# Substitutions in a minibinder against a Pseudoxanthomonas anti-anti-sigma factor

The target is an anti-anti-sigma factor from Pseudoxanthomonas.

Target sequence: MSQLRIDPTPPQNGVQRIAVSGRLDTGSHSELDHAIDPLLADERVSSVVLDLEGLNYISSAGLRSLSRVRRALARRHRSVLLINPQPQIQKVFDVVDAVPLKDVFASVEEADQYLDAMQRKLVAKVAAAQVQA

Starting binder sequence: MSVAEEMIKELEKYPDDPDLSMYLEFVKKIAKRKPSADKETLEKLFEIFVKKSPSEEAVEKLLKILQ

All structures and rankings are computed rather than measured, so each statement about binding is a prediction from a modeled interface.

## Trial 1: tyrosine in place of Lys29, tryptophan in place of Arg33, leucine in place of Thr41

In the starting binder, Lys29 touches target Phe105 and forms a salt bridge with Glu110, Arg33 lies against target Val104, Phe105 and Ala106, and Thr41 meets target Val99. The variant ranks far lower. It has no reliable modeled placement, and no single substitution can be blamed.

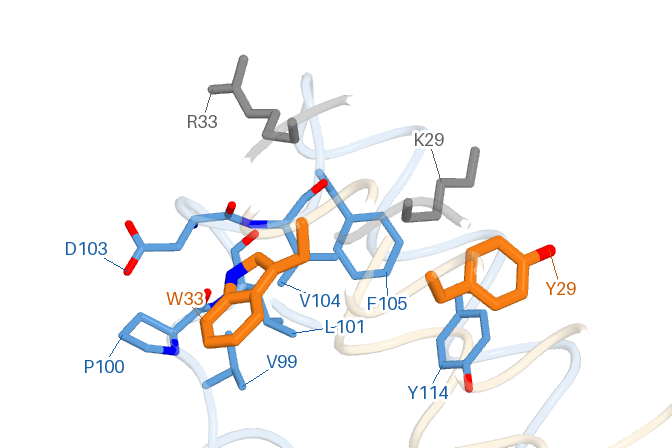
Tyr29 and Trp33 (orange) replace lysine and arginine (gray), overlaid on the earlier pose near target Val104, Phe105 and Tyr114 (blue). Each close-up shows one of several predicted models, with close polar atoms joined by dashes; the description keeps to bonds found in a majority of the models.

## Trial 2: leucine in place of Phe26

Phe26, on the binder's second helix, contacts target Val95, Val104, Phe105 and Tyr114. Leucine ranks higher, and this variant becomes the parent sequence, the basis for further substitutions. Leu26 touches only Phe105 and Tyr114. Binder Met22 gains packing against target Tyr114 and Ala117, while target Lys91 trades a hydrogen bond with binder Ile48 for a salt bridge with binder Asp19. The smaller side chain may let the helix settle more comfortably.

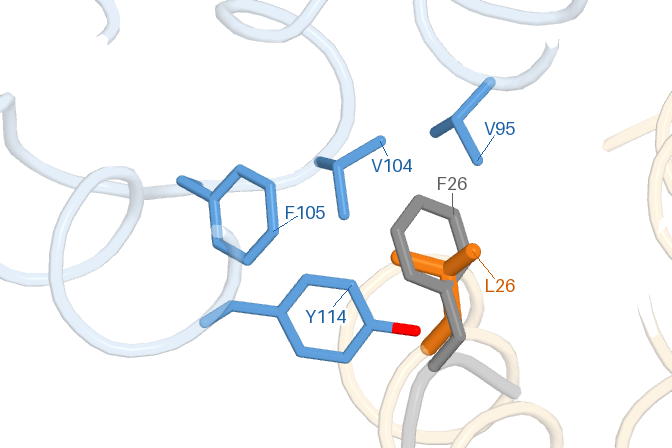
Leucine in place of Phe26, among target Val95, Val104, Phe105 and Tyr114.

## Trial 3: leucine in place of Ile30

One turn along the helix, Ile30 rests on target Val104. The ranking hardly moves, and the parent sequence stays. Leucine keeps that contact and adds target Asp103, suggesting that either isomer fits.

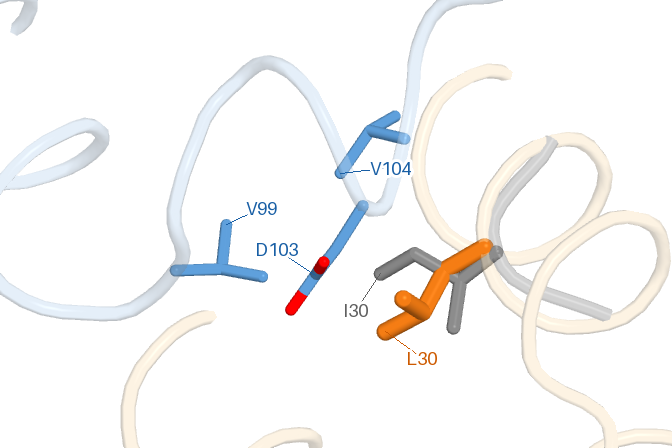
Leucine in place of Ile30, near target Val99, Asp103 and Val104.

## Trial 4: methionine in place of Lys29 and Leu45, histidine in place of Ile48

Lys29 contacts target Phe105 and Glu110. On the binder's third helix, Leu45 meets target Val95, Ala98 and Val99, and Ile48 meets target Lys91, Asp94 and Val95. Together the substitutions rank far lower, leaving no dependable model of the complex from which to separate their effects.

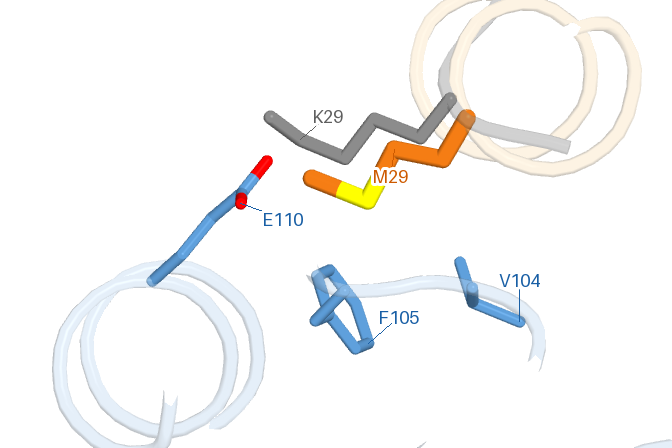
Methionine in place of Lys29, overlaid on the earlier pose beside target Val104, Phe105 and Glu110.

## Trial 5: aspartate in place of Ile48

Here Ile48, which lies against target Lys91, Asp94 and Val95, changes alone. The design ranks lower. Asp48 makes a backbone hydrogen bond with Lys91, but loses Val95 and brings a negative charge close to Asp94. Repulsion and reduced hydrophobic packing probably both contribute.

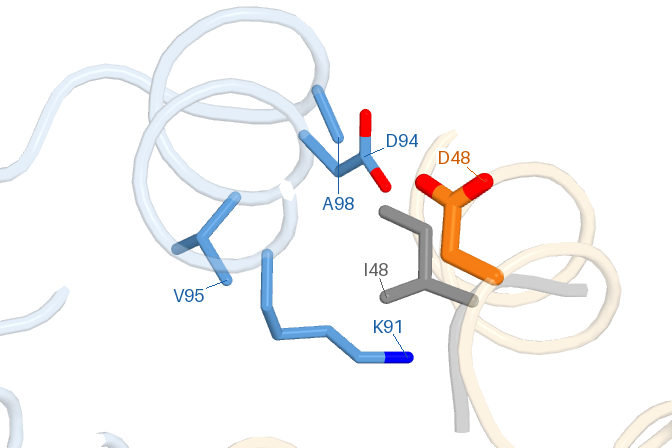
Aspartate in place of Ile48, facing target Lys91, Asp94, Val95 and Ala98.

## Trial 6: tryptophan in place of Ile48

The same isoleucine, beside target Lys91, Asp94 and Val95, becomes aromatic. This ranks far lower, and the binder cannot be placed with confidence. The indole may be too bulky for a site that also disfavors a small, charged side chain.

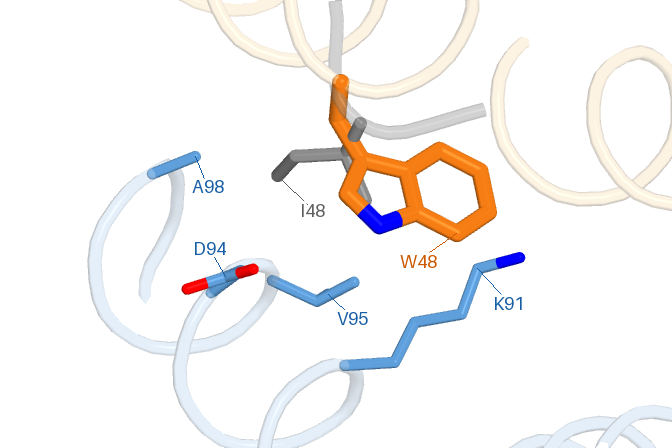
Tryptophan in place of Ile48, overlaid on the earlier pose near target Lys91, Asp94 and Val95.

## Trial 7: glutamine in place of Leu26, lysine in place of Arg33, proline in place of Phe49

Leu26 touches target Phe105 and Tyr114, and Phe49 touches target Lys91, Val95 and Met118. Arg33 hydrogen-bonds to the target backbone at Lys102 and lies along Val104 to Ala106. The combination ranks far lower and yields no trustworthy pose. Proline may distort the third helix, although either other substitution could also be costly.

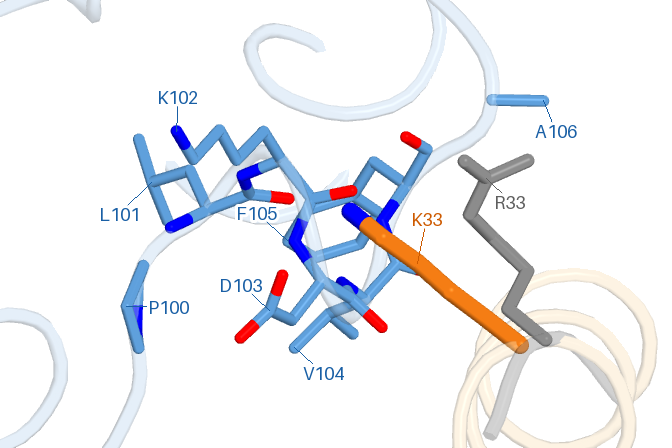
Lysine in place of Arg33, overlaid on the earlier pose along target Pro100 to Ala106.

## Trial 8: serine in place of Asp38

Asp38 occupies a binder loop without lasting target contact. The variant ranks about level and is not kept. Serine makes no steady contact either, which probably explains the indifference.

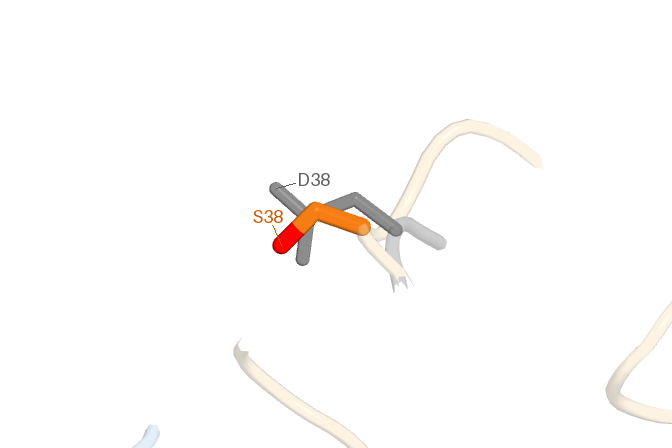
Serine in place of Asp38, with no target residue close enough to draw.

## Trial 9: phenylalanine in place of Leu20, glycine in place of Ser21

Neither Leu20 nor Ser21, early in the binder's second helix, consistently touches the target. The pair ranks higher and enters the parent sequence. The new residues also lack steady contacts, so the gain is unexplained.

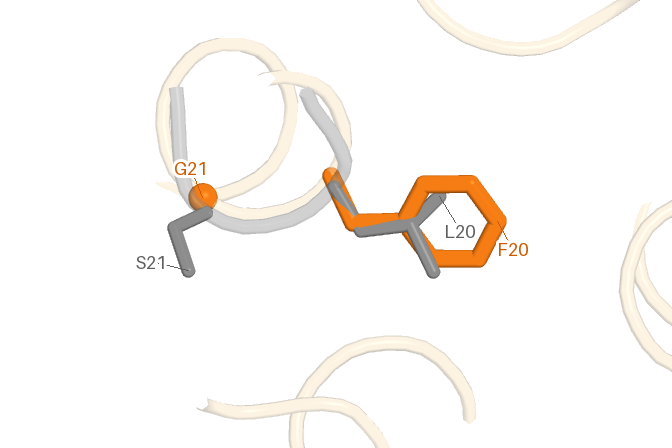
Phenylalanine in place of Leu20 and glycine in place of Ser21, with no target residue within drawing range.

## Trial 10: threonine in place of Ser2, leucine in place of Ile30, asparagine in place of Ser55

Both serines lie in binder loops without steady target contact, while Ile30 touches target Val104. The result ranks higher, and all three substitutions are carried forward. Thr2 and Asn55 remain uninvolved, and Leu30 only grazes target Val99, Asp103 and Val104. These contacts do not explain the gain, and Leu30 alone made little difference in an earlier parent sequence.

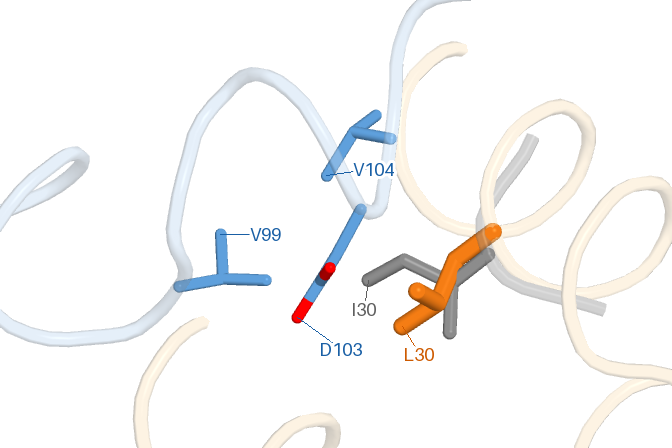
Leucine in place of Ile30, beside target Val99, Asp103 and Val104.

## Trial 11: isoleucine in place of Val27

Val27, in the binder's second helix, has no persistent target partner. With the ranking essentially unchanged, valine stays. Isoleucine likewise finds no partner, and a new contact between binder Arg33 and target Asp103 brings no evident benefit.

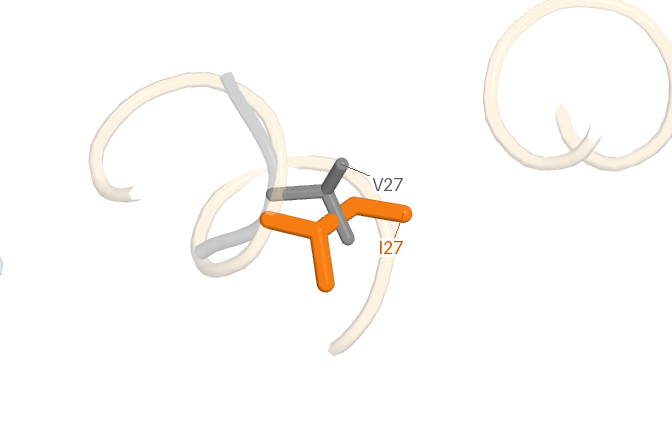
Isoleucine in place of Val27, with no target residue near enough to show.

## Trial 12: isoleucine in place of Pro18, lysine in place of Arg33, histidine in place of Phe49

Pro18 brushes target Lys121, Arg33 engages the target's Lys102 backbone, Val104 and Phe105, and Phe49 meets target Lys91, Val95 and Met118. This design ranks far lower. Ile18 rests against Lys121 and Lys33 still bonds to the target backbone, but His49 retains only Lys91. Losing the hydrophobic contact with Val95 and Met118 is a plausible cause, though it is not tested separately.

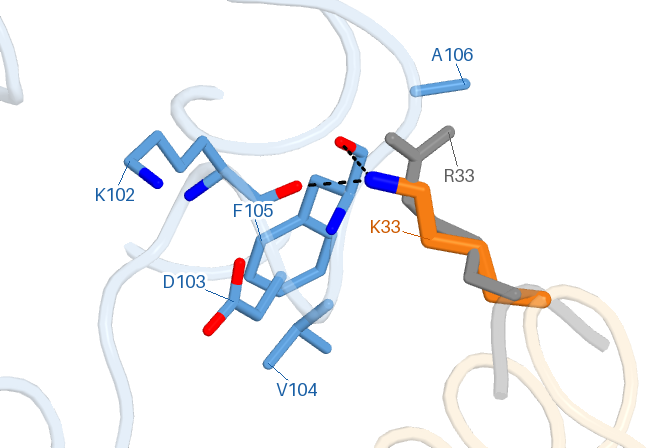
Lysine in place of Arg33, alongside target Lys102 to Ala106.

## Trial 13: isoleucine in place of Lys29

Lys29 now lies against target Val104 and Phe105 and retains its salt bridge with Glu110. Isoleucine ranks higher and joins the parent sequence. It gives up Glu110, keeps Val104 and Phe105, and reaches target Tyr114. Binder Met22 also gains target Leu122, and binder Arg33 gains a hydrogen bond to the Phe105 backbone. Covering this hydrophobic patch appears to be worth more than the charge pair.

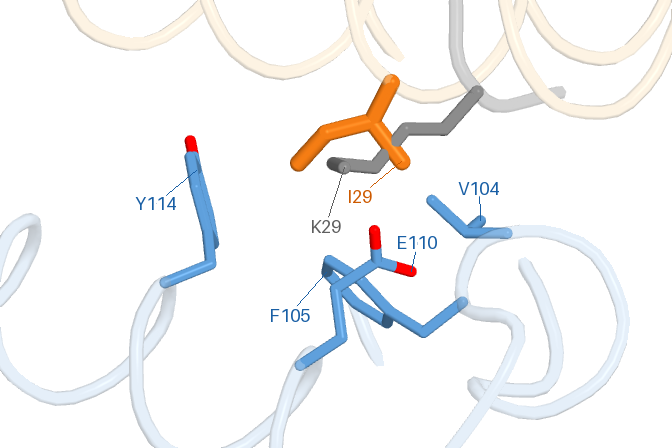
Isoleucine in place of Lys29, among target Val104, Phe105, Glu110 and Tyr114.

## Trial 14: methionine in place of Leu26, alanine in place of Arg33

Leu26 contacts target Phe105 and Tyr114, while Arg33 hydrogen-bonds to the target backbone at Lys102, Asp103 and Phe105. The double substitution ranks far lower. Met26 keeps leucine's partners, whereas Ala33 merely skims target Val104. The lost hydrogen bonds are the likelier cause, although a cost from methionine cannot be excluded.

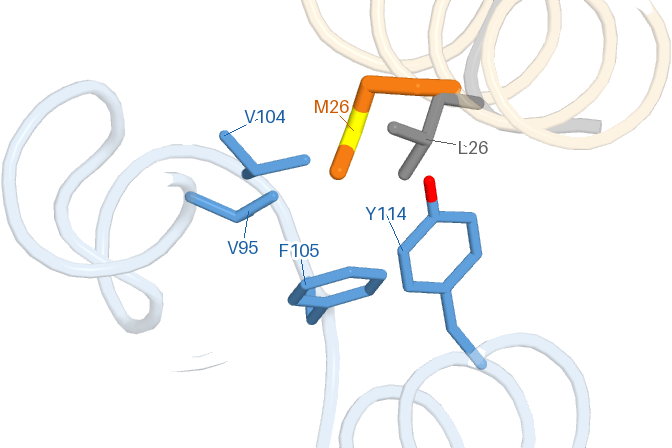
Methionine in place of Leu26, near target Val95, Val104, Phe105 and Tyr114.

## Trial 15: phenylalanine in place of Leu26

Leu26, resting on target Phe105 and Tyr114, reverts to the starting residue. The reversion ranks lower, even though the ring adds contacts with target Val95 and Val104. As in trial 2, fit seems to matter more here than breadth of contact.

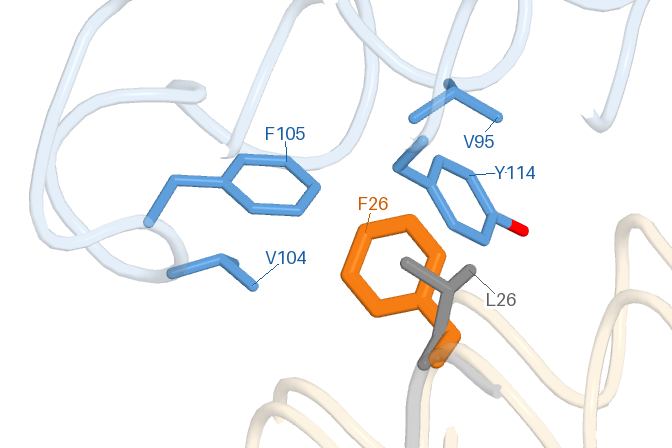
Phenylalanine in place of Leu26, beside target Val95, Val104, Phe105 and Tyr114.

## Trial 16: tryptophan in place of Gly21 and Phe49, phenylalanine in place of Leu26

Gly21 scarcely reaches target Lys121, Leu26 meets target Phe105 and Tyr114, and Phe49 meets target Lys91, Val95 and Met118. The variant ranks far lower. Trp21 lies against target Ala117 and Lys121, Phe26 adds target Val95 and Val104, and Trp49 adds target Leu122. However, binder Met22 loses Leu122 and binder Arg33 loses its bond to target Lys102. The combined bulk may unseat the binder, with Phe26 already unfavorable alone.

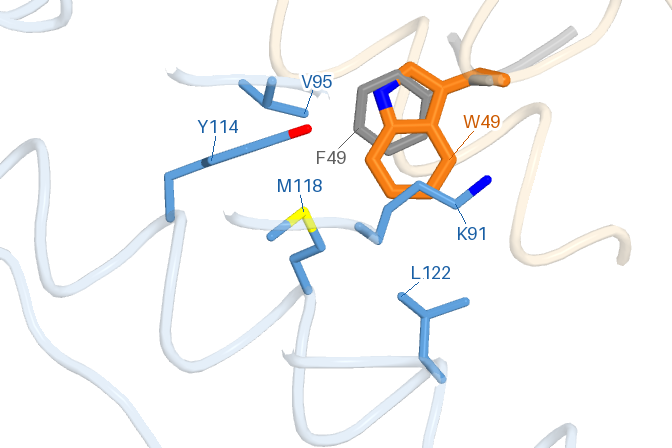
Tryptophan in place of Phe49, among target Lys91, Val95, Met118 and Leu122.

## Trial 17: asparagine in place of Ile29, phenylalanine in place of Leu30, alanine in place of Leu45

Ile29 covers target Val104, Phe105 and Tyr114, Leu30 touches target Val104, and Leu45 touches target Val99. The set ranks far lower. Asn29 loses Tyr114, Phe30 and Ala45 keep only glancing contacts, and binder Arg33 loses its bonds to target Lys102 and Phe105. Poorer hydrophobic packing across both helices is a likely reason.

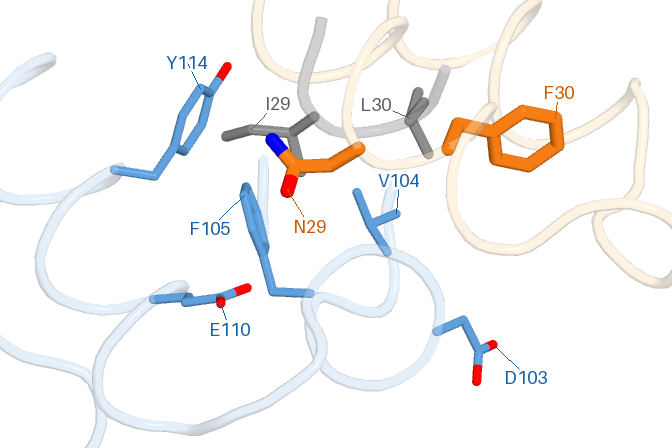
Asparagine in place of Ile29 and phenylalanine in place of Leu30, near target Val104, Phe105 and Tyr114.

## The resulting design and what the predictions favor

The best design comes from trial 13. It carries Thr2, Phe20, Gly21, Leu26, Ile29, Leu30 and Asn55, ranks far higher than the start, and has a confidently predicted interface.

Final binder sequence: MTVAEEMIKELEKYPDDPDFGMYLELVKILAKRKPSADKETLEKLFEIFVKKSPNEEAVEKLLKILQ

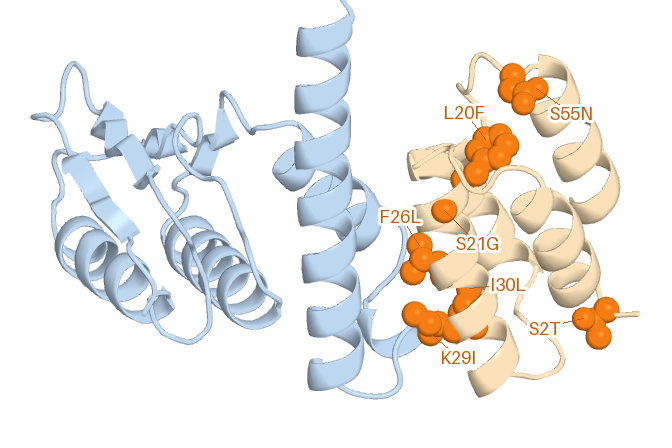
The final complex, with the target pale blue, the binder pale orange and side chains that differ from the start as orange spheres.

The predictions favor medium-sized aliphatic side chains against the target's Val104, Phe105 and Tyr114. Binder Leu26 and Ile29 have the clearest support, each from a single substitution, while position 30 accepts leucine or isoleucine. Binder Arg33 supplies a long hydrogen-bond donor to the target's loop backbone, and Phe49 a nonpolar ring against target Val95 and Met118. Both appear worth keeping, although neither is varied alone.

On the binder's third helix, Ile48 is preferred beside target Asp94 and Val95, and Leu45 covers target Val99. Binder Met22, against target Met118 and Leu122, and binder Asp19, paired with target Lys125, extend the modeled interface but are untested. The predictions disfavor negative charge or tryptophan at position 48, phenylalanine at position 26, and combinations that crowd the interface or strip away its hydrophobic packing and backbone hydrogen bonds.